# A Nanobody at the Surface of an AlpA Regulator

The target is a bacterial AlpA family transcriptional regulator.

Target sequence: MTDTFLRLPKVKQRTGFGRSQIYLLIKQGKFPKQIHIGPNSVAWLDSEVSEWMKERIRLSRNNDTLGQG

Starting nanobody, numbered sequentially like the target: EVQLVESGGGLVQPGRSLTLSCAASGFDARKRLVGWYRQAPGKQRELVAAIYFGNINYADSVKGRFTISRDNAKNSIYLQMNSLRPEDTALYYCARIDILDPNNKHDVWGQGTQVTVSS

The two are predicted to dock like this:
């Protein structure tokens, strides 16, 4: 349906990470890859960043809550 | 329940090709870090190829020869292995990798499928 291109400032705002941290995670294969939207322009899909955030939240909450026997 | 079931391994001659398949169930393989690892006798398990939201990574030893792909309709991932060499001989595992866990505690592994490359 509808998705949104997020430029790096928005991705930093959404995730709380800086540029170098985001690109390190991409290099490690642990963050969604950017899309080239022009000759010198990249963006991320909002839907993919959101799924990444959900996975991070779920894992953090499972490790911190103690229903994990 | 979460399961990963590998198939397609076998004995092949050097220079030949083989395709491995991994059927995933219990989760959406589009939304998780998934890939292939291998372990040869006496060696540590090593990454072969992985895919996560357009991010595709290969071990240097297989770049240009192996290709990972995904069939979203079948919730499956594949490893096309071309130009096979004796050093590719290993037990090949499909895995779902936890993006947060540095100790790999929550990774999910299949049983493995053997690939043997020999004359």
């Amino acid at each position: 349906m509808t998705d949104t291109f997020l430029r790096l400032p928005k991705v930093k705002q959404r995730t709380g990470f800086g540029r170098s941290q985001i690109y390190l995670l991409i290099k490690q294969g642990k963050f969604p890859k950017q899309i080239h939207i022009g000759p010198n322009s990249v963006a991320w899909l909002d839907s993919e960043v959101s799924e990444w955030m959900k996975e991070r939240i779920r894992l953090s909450r499972n490790n911190d809550t103690l229903g994990q026997g | 329940e979460v399961q990963l079931v590998e198939s397609g391994g076998g004995l092949v001659q050097p220079g030949r090709s083989l395709t491995l398949s991994c059927a995933a169930s219990g989760f959406d393989a589009r939304k998780r870090l998934v890939g292939w690892y291998r372990q040869a006798p006496g060696k540590q398990r090593e990454l072969v190829a992985a895919i996560y939201f357009g991010n595709i990574n290969y071990a240097d030893s297989v770049k240009g020869r192996f290709t990972i792909s995904r069939d979203n309709a079948k919730n499956s991932i594949y490893l096309q292995m071309n130009s096979l060499r004796p050093e590719d001989t290993a037990l090949y595992y499909c895995a779902r990798i936890d993006i947060l866990d540095p100790n790999n505690k929550h990774d999910v592994w299949g049983q493995g499928t053997q690939v043997t490359v020999s004359s």

All structures and binding outcomes here are computational estimates, and none has been measured.

## The CDR3 and CDR1 loops along the target helix

The first mutant combines D98I and L100W, and is predicted to bind far worse than the starting design, which remains the incumbent. Both original CDR3 residues rest against target L59. I98 instead reaches target L66, while W100 lies against target L25 and R56. Binder I99 and D101 pick up contacts, but target E55 loses its salt bridge to binder R32 and its hydrogen bond to binder Y52. The added hydrophobic bulk seems to reposition the loop at the expense of polar pairings.

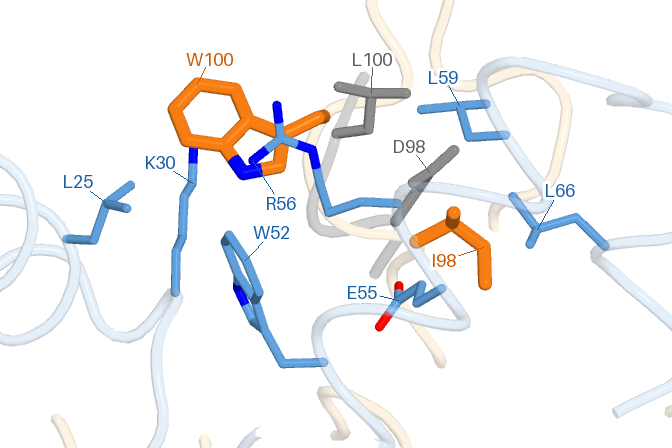
D98I and L100W near target L25, R56, L59 and L66, with old side chains in gray, new ones in orange and target residues in blue. The close-ups each come from a single predicted structure, whose polar contacts are dashed; a bond that most other predictions lack is treated as absent in the text.

For K31R with G54E, the computed verdict is a loss. Arginine preserves the lysine's salt bridge to target E51, and position 54 only grazes target K33 before and after. The changes show nearby, where binder Y52 loses its hydrogen bond to target E55 and binder F53 its backbone hydrogen bond to target K33. Either replacement could be responsible.

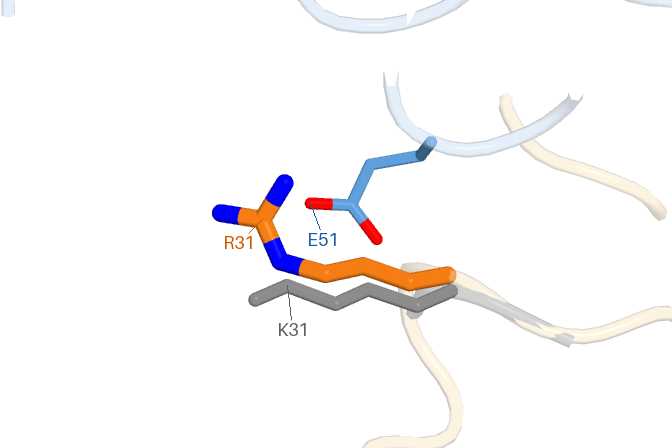
K31R beside target E51.

The K31N and L100T form of the binder is predicted to grip the target far less tightly. N31 still touches target E51, but a neutral amide cannot supply the lysine's salt bridge. T100 meets target R56 in place of L59, and binder F53 loses its backbone bond to target K33. The missing charge pair is a plausible cause, although its effect cannot be separated from that of the threonine.

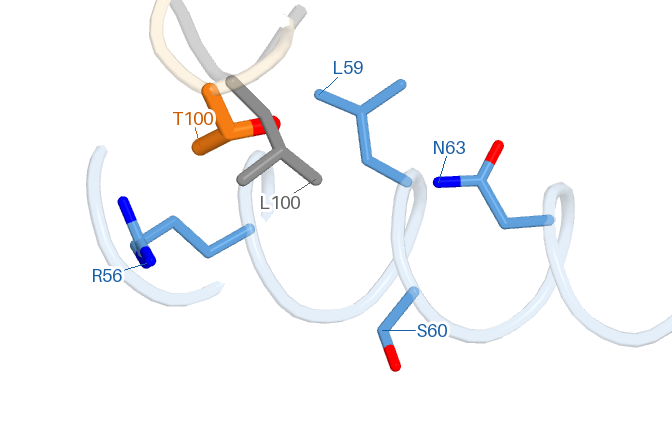
L100T among target R56, L59, S60 and N63.

The mutant carrying L33D and D98S is expected to associate far less readily than the incumbent. Binder L33 originally skirts target G29 and K30, and binder D98 lies against target L59. An aspartate near a lysine might look attractive, but the mutant has no reliable modelled placement, so its contacts cannot explain the result.

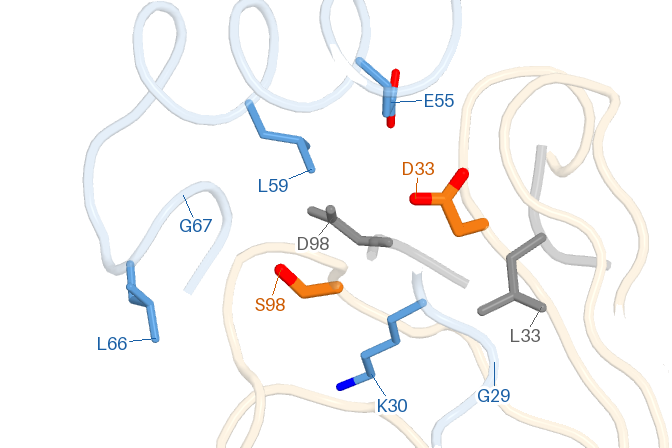
L33D and D98S with target G29, K30, E55 and L59.

Set against the incumbent, R32K is predicted to bind better, and it is carried forward. Like arginine, the lysine lies against target E55 and forms a salt bridge with it, while staying close to the like-charged target R58. Elsewhere, binder I99 gains a backbone hydrogen bond to target R56, binder Y52 loses its bond to target E55, and binder R96 approaches target R58. The compact ammonium group may fit between an acid and a base more easily than a broad guanidinium, but these mixed changes do not settle the reason.

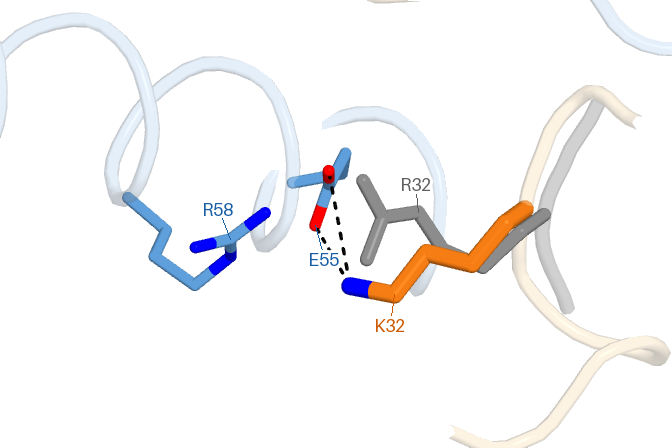
R32K beside target E55 and R58.

## The patch around target W52 and P32

I99E with N104G registers as a large predicted loss. In the incumbent, I99 nestles against target W52, E55 and R56, whereas binder N104 has no lasting contact. The mutant cannot be placed with confidence. A likely difficulty is that glutamate brings a charge that needs water into a site formed by an indole ring and neighbouring side chains, one of them already acidic.

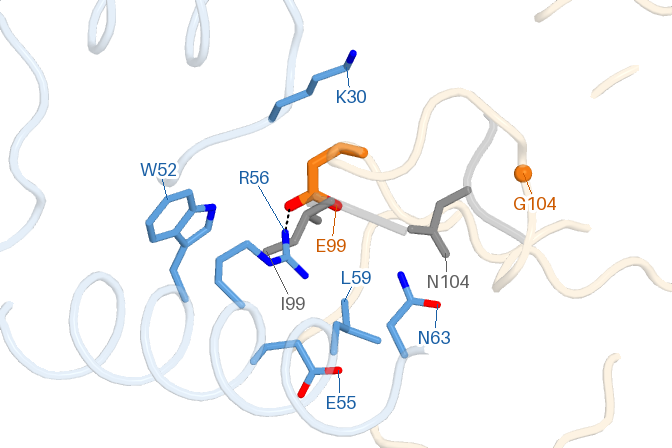
I99E and N104G with target K30, W52, E55 and R56.

With I99L alone, the binder's modelled grip is weaker. Leucine keeps contact with target E55 and reaches target K30, but leaves target W52 and R56 and loses the backbone hydrogen bond. New contacts from binder Y52 to target P32 and from binder L100 to target R56 do not compensate. Since leucine and isoleucine are isomers, the result points to shape: branching next to the backbone appears to suit this site.

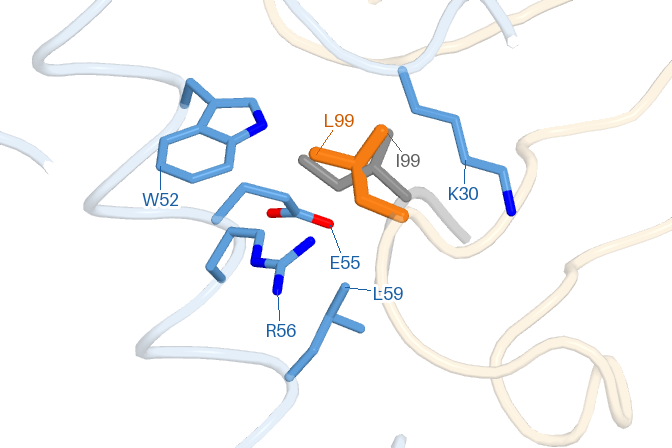
I99L among target K30, W52, E55 and R56.

Pairing F53Y with I99F gives a mutant predicted to engage the target far less readily. Binder F53, in CDR2, normally sits against target P32, E48 and E51. One replacement adds a hydroxyl there, and the other puts an aromatic ring where isoleucine meets target W52. Crowding at either site is conceivable, but no dependable bound arrangement emerges to show it.

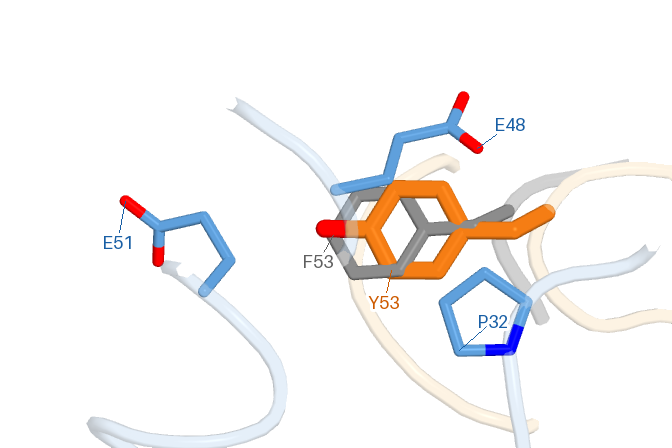
F53Y beside target P32, E48 and E51.

Relative to the incumbent, F53P with R96Q is computed to be far worse, and its position on the target is uncertain. Glutamine removes a positive charge near target R58, which in principle should ease repulsion. Proline, however, removes the aromatic ring that covers target P32 and constrains the CDR2 backbone, perhaps outweighing any such relief.

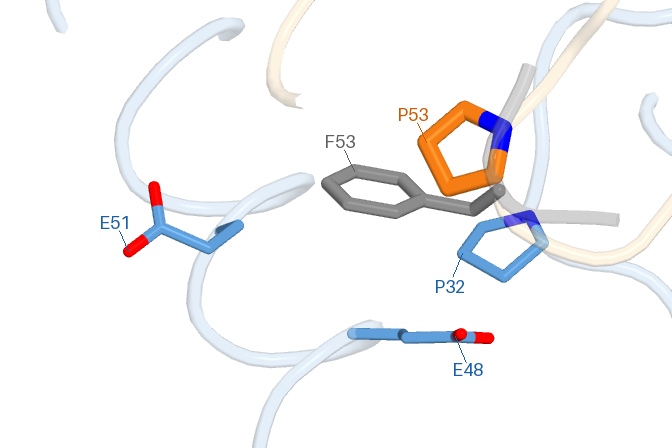
F53P laid onto the earlier design's pose, with target P32, E48 and E51.

The prediction for K31H with Y52I is a heavy loss. The incumbent's K31 pairs with target E51, and its Y52 spreads across target K30, F31 and W52. Histidine is mostly uncharged at neutral pH, and isoleucine lacks the broad face of tyrosine. Both interactions may therefore suffer, though the modelled complex is too uncertain to say.

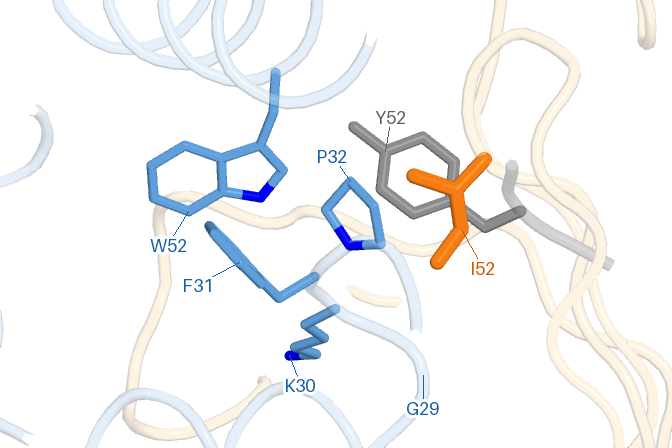
Binder Y52I among target K30, F31, P32 and W52.

## The rim at target L59 and the neighbouring nonpolar contacts

The D98N and L100M form is predicted to hold the target about as tightly as the incumbent, which stays in place. N98 retains contact with target L59 but loses the backbone hydrogen bond that D98 makes with target K30. M100 also keeps target L59, exchanging target S60 for R56, while binder I99 loses its backbone bond. This part of CDR3 seems to tolerate replacements of similar size.

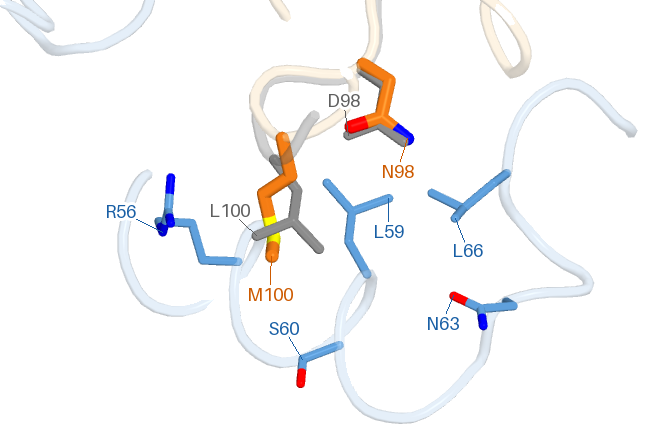
D98N and L100M near target R56, L59 and S60.

The mutant with I99Q and H106D is expected to associate much less readily. Q99 leaves target W52, E55 and R56 and touches only target K30. D106 gives up the histidine's hydrogen bond to target N63 and forms a salt bridge with target R58, but also sits near the like-charged target E55. The new charge pair apparently cannot offset that repulsion and the loss of isoleucine's packing.

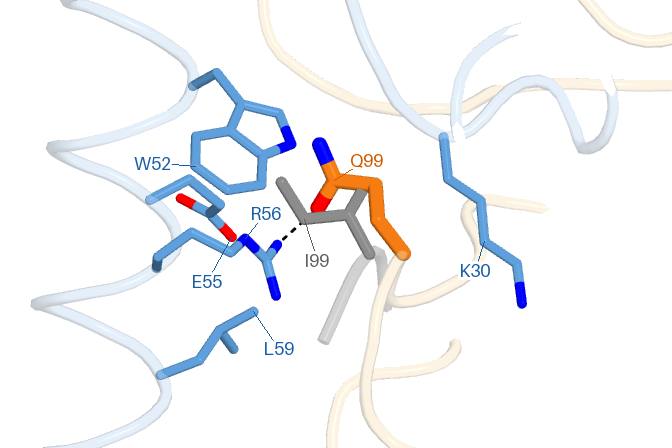
I99Q with target K30, W52, E55 and R56.

Compared with the incumbent, F53M is roughly equivalent in predicted binding, and it is not adopted. Methionine covers the same target residues, P32, E48 and E51, and the backbone hydrogen bond to target K33 is present in this mutant. An aromatic ring thus seems dispensable here if a flexible nonpolar chain can span the same surface.

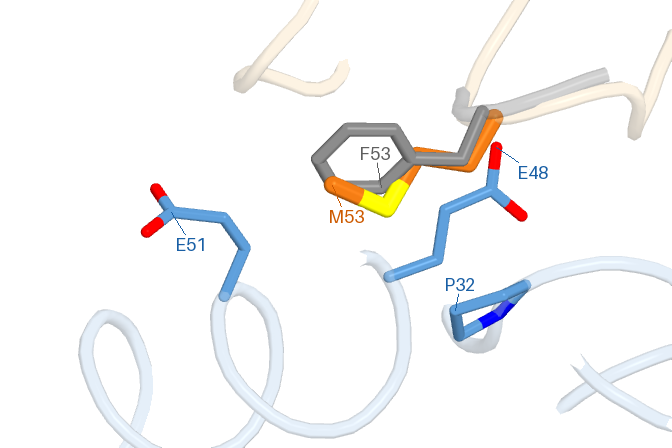
F53M beside target P32, E48 and E51.

For I99L with L100N, the computed verdict is a large loss. L99 again lies against target K30 and E55, away from target W52. N100 touches target R56 and L59, where leucine touched L59 and S60. The drop exceeds that of I99L alone, suggesting that the polar amide adds a cost of its own, at least next to L99.

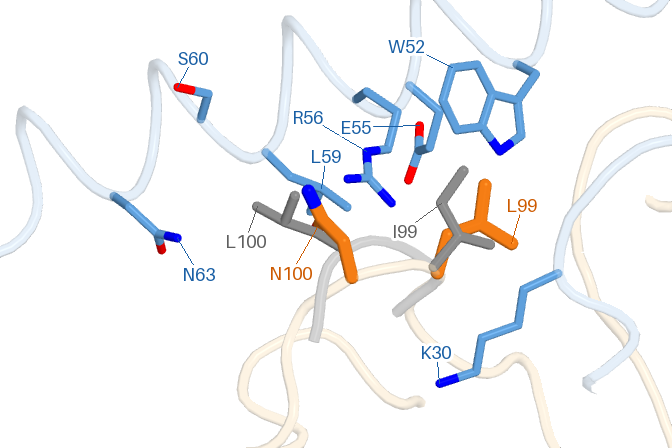
I99L and L100N with target K30, W52, E55, R56 and L59.

The L100A and H106A form is predicted to grip more tightly, and becomes the incumbent. A100 touches target R56 in place of L59 and S60, while A106 gives up the histidine's contacts with target L59 and N63. Binder D101 gains a backbone hydrogen bond to target K30, and binder D107 a salt bridge to target R58, although binder L33 parts from target K30 and binder I99 loses its backbone bond. Smaller side chains may let CDR3 settle more comfortably, but neither alanine can be credited alone.

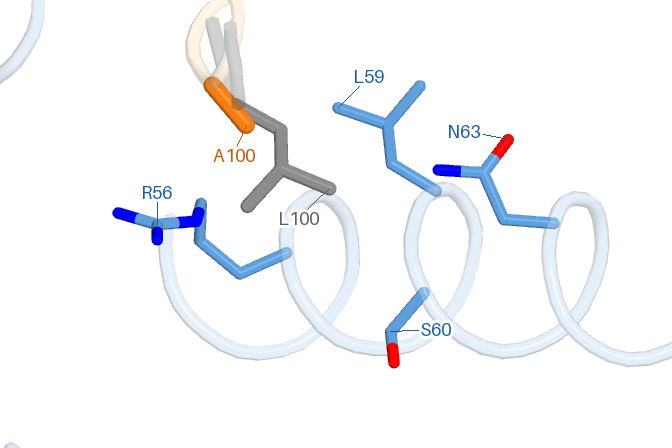
L100A among target R56, L59, S60 and N63.

## CDR2 at target E48 and CDR3 near target K30

Combining F53W and D107F yields a mutant expected to associate less readily than the new incumbent. Tryptophan still covers target P32, E48 and E51, but the backbone bond to target K33 disappears. F107 trades the salt bridge with target R58 for contact with target L59. Binder N57 gains a hydrogen bond to the backbone of target K27, and binder R96 a salt bridge with target E55, yet these seem insufficient to pay for the added bulk or the lost aspartate.

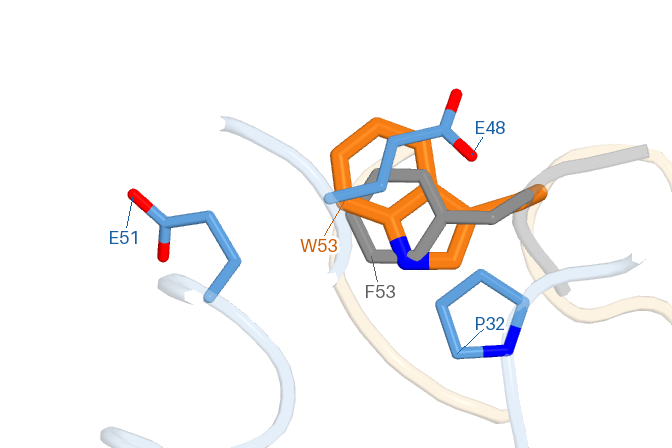
F53W beside target P32, E48 and E51.

Against the incumbent, G54S with D98T is predicted to be better, and both replacements are kept. S54, like the glycine, only brushes target K33. T98 lightly touches target K30 and L59, where aspartate lay more firmly against L59. Binder L33 now meets target K30 and binder A100 meets target L59, while binder F53 loses its backbone bond to target K33. The replaced residues' own contacts explain little, so the benefit may come from closer packing of their neighbours.

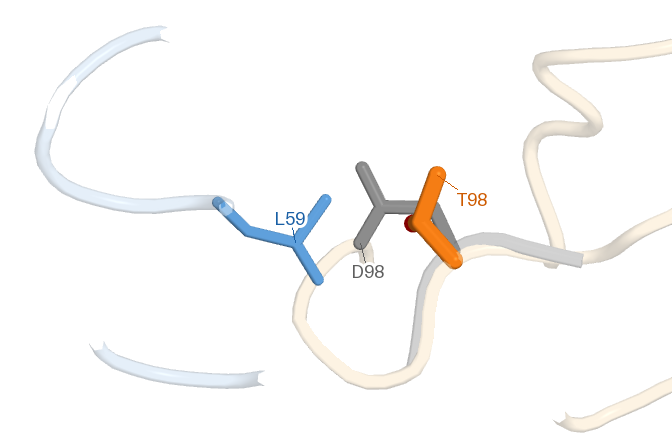
D98T beside target L59.

I99R on its own registers as a severe predicted loss. It puts a long, charged side chain where isoleucine fits against target W52, E55 and R56, and no trustworthy placement results. Target E55 might offer a partner, but the extra length, the cost of burying a charge and the nearness of target R56 probably count for more.

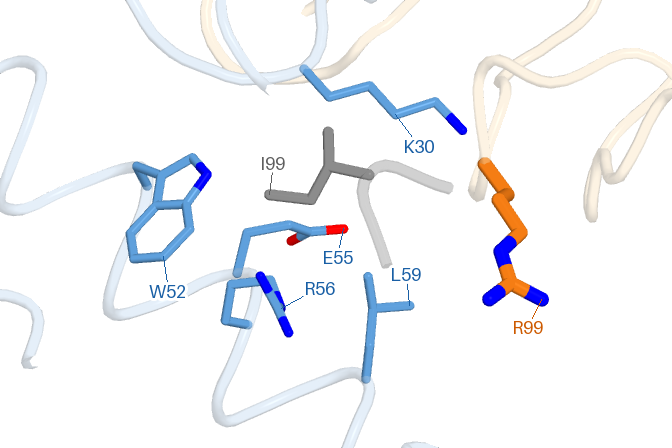
I99R laid onto the earlier design's pose, with target K30, W52, E55 and R56.

The F53I and N104D form has a far weaker modelled grip. I53 keeps target E48 and E51 but no longer reaches target P32, which binder Y52 also leaves, and binder K31 loses its salt bridge to target E51. D104 turns a hydrogen bond with target K30 into a salt bridge, and binder S54 gains hydrogen bonds to target E48 and the backbone of target K33. These polar additions apparently cannot replace what is lost around target P32 and E51.

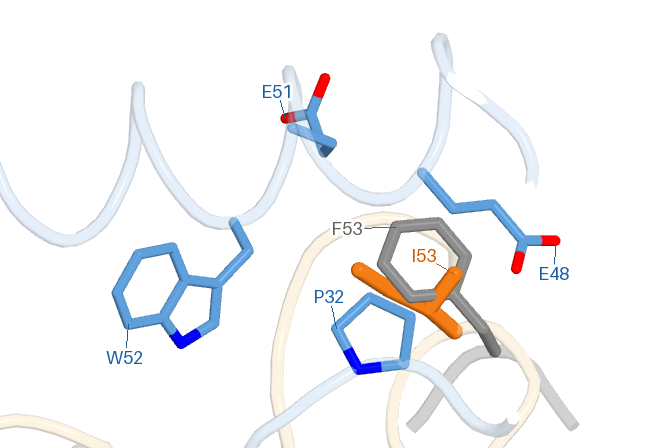
F53I with target P32, E48, E51 and W52.

## The interface as a whole

The best design carries R32K, G54S, D98T, L100A and H106A. It is predicted to bind far better than the starting nanobody, and its interface is modelled with confidence.

Final sequence: EVQLVESGGGLVQPGRSLTLSCAASGFDARKKLVGWYRQAPGKQRELVAAIYFSNINYADSVKGRFTISRDNAKNSIYLQMNSLRPEDTALYYCARITIADPNNKADVWGQGTQVTVSS

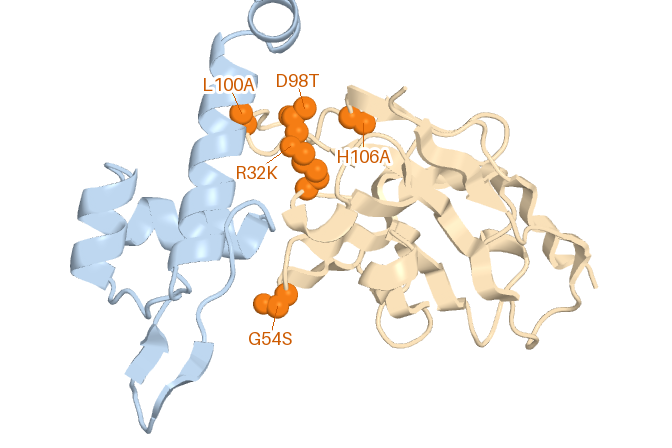
The final complex, with the target in pale blue, the binder in pale orange and the side chains that differ from the start as orange spheres.

The predictions favor a nonpolar centre with a closely matched shape. Binder I99 lies against target W52, E55 and R56, and every mutant that replaces it fares worse, even with leucine. Binder Y52 covers target K30, F31, P32 and W52. Position 53 suits phenylalanine or methionine spanning target P32, E48 and E51, while binder N55, never varied, hydrogen-bonds to the backbone of target I26 and F31.

Around this centre, the predictions favor lysines at binder positions 31 and 32, paired with target E51 and E55. They also favor small side chains in the CDR3 rim near target L59, with T98, A100 and A106 each arriving as part of a double replacement, and binder D101 and N104 hydrogen-bonding to target K30. They argue against charged or polar residues at 99, added bulk at 98 and 100 together, and combinations that remove the positive charge at 31. A new salt bridge at the edge is not expected to rescue a design that gives up its packing against target W52 or P32.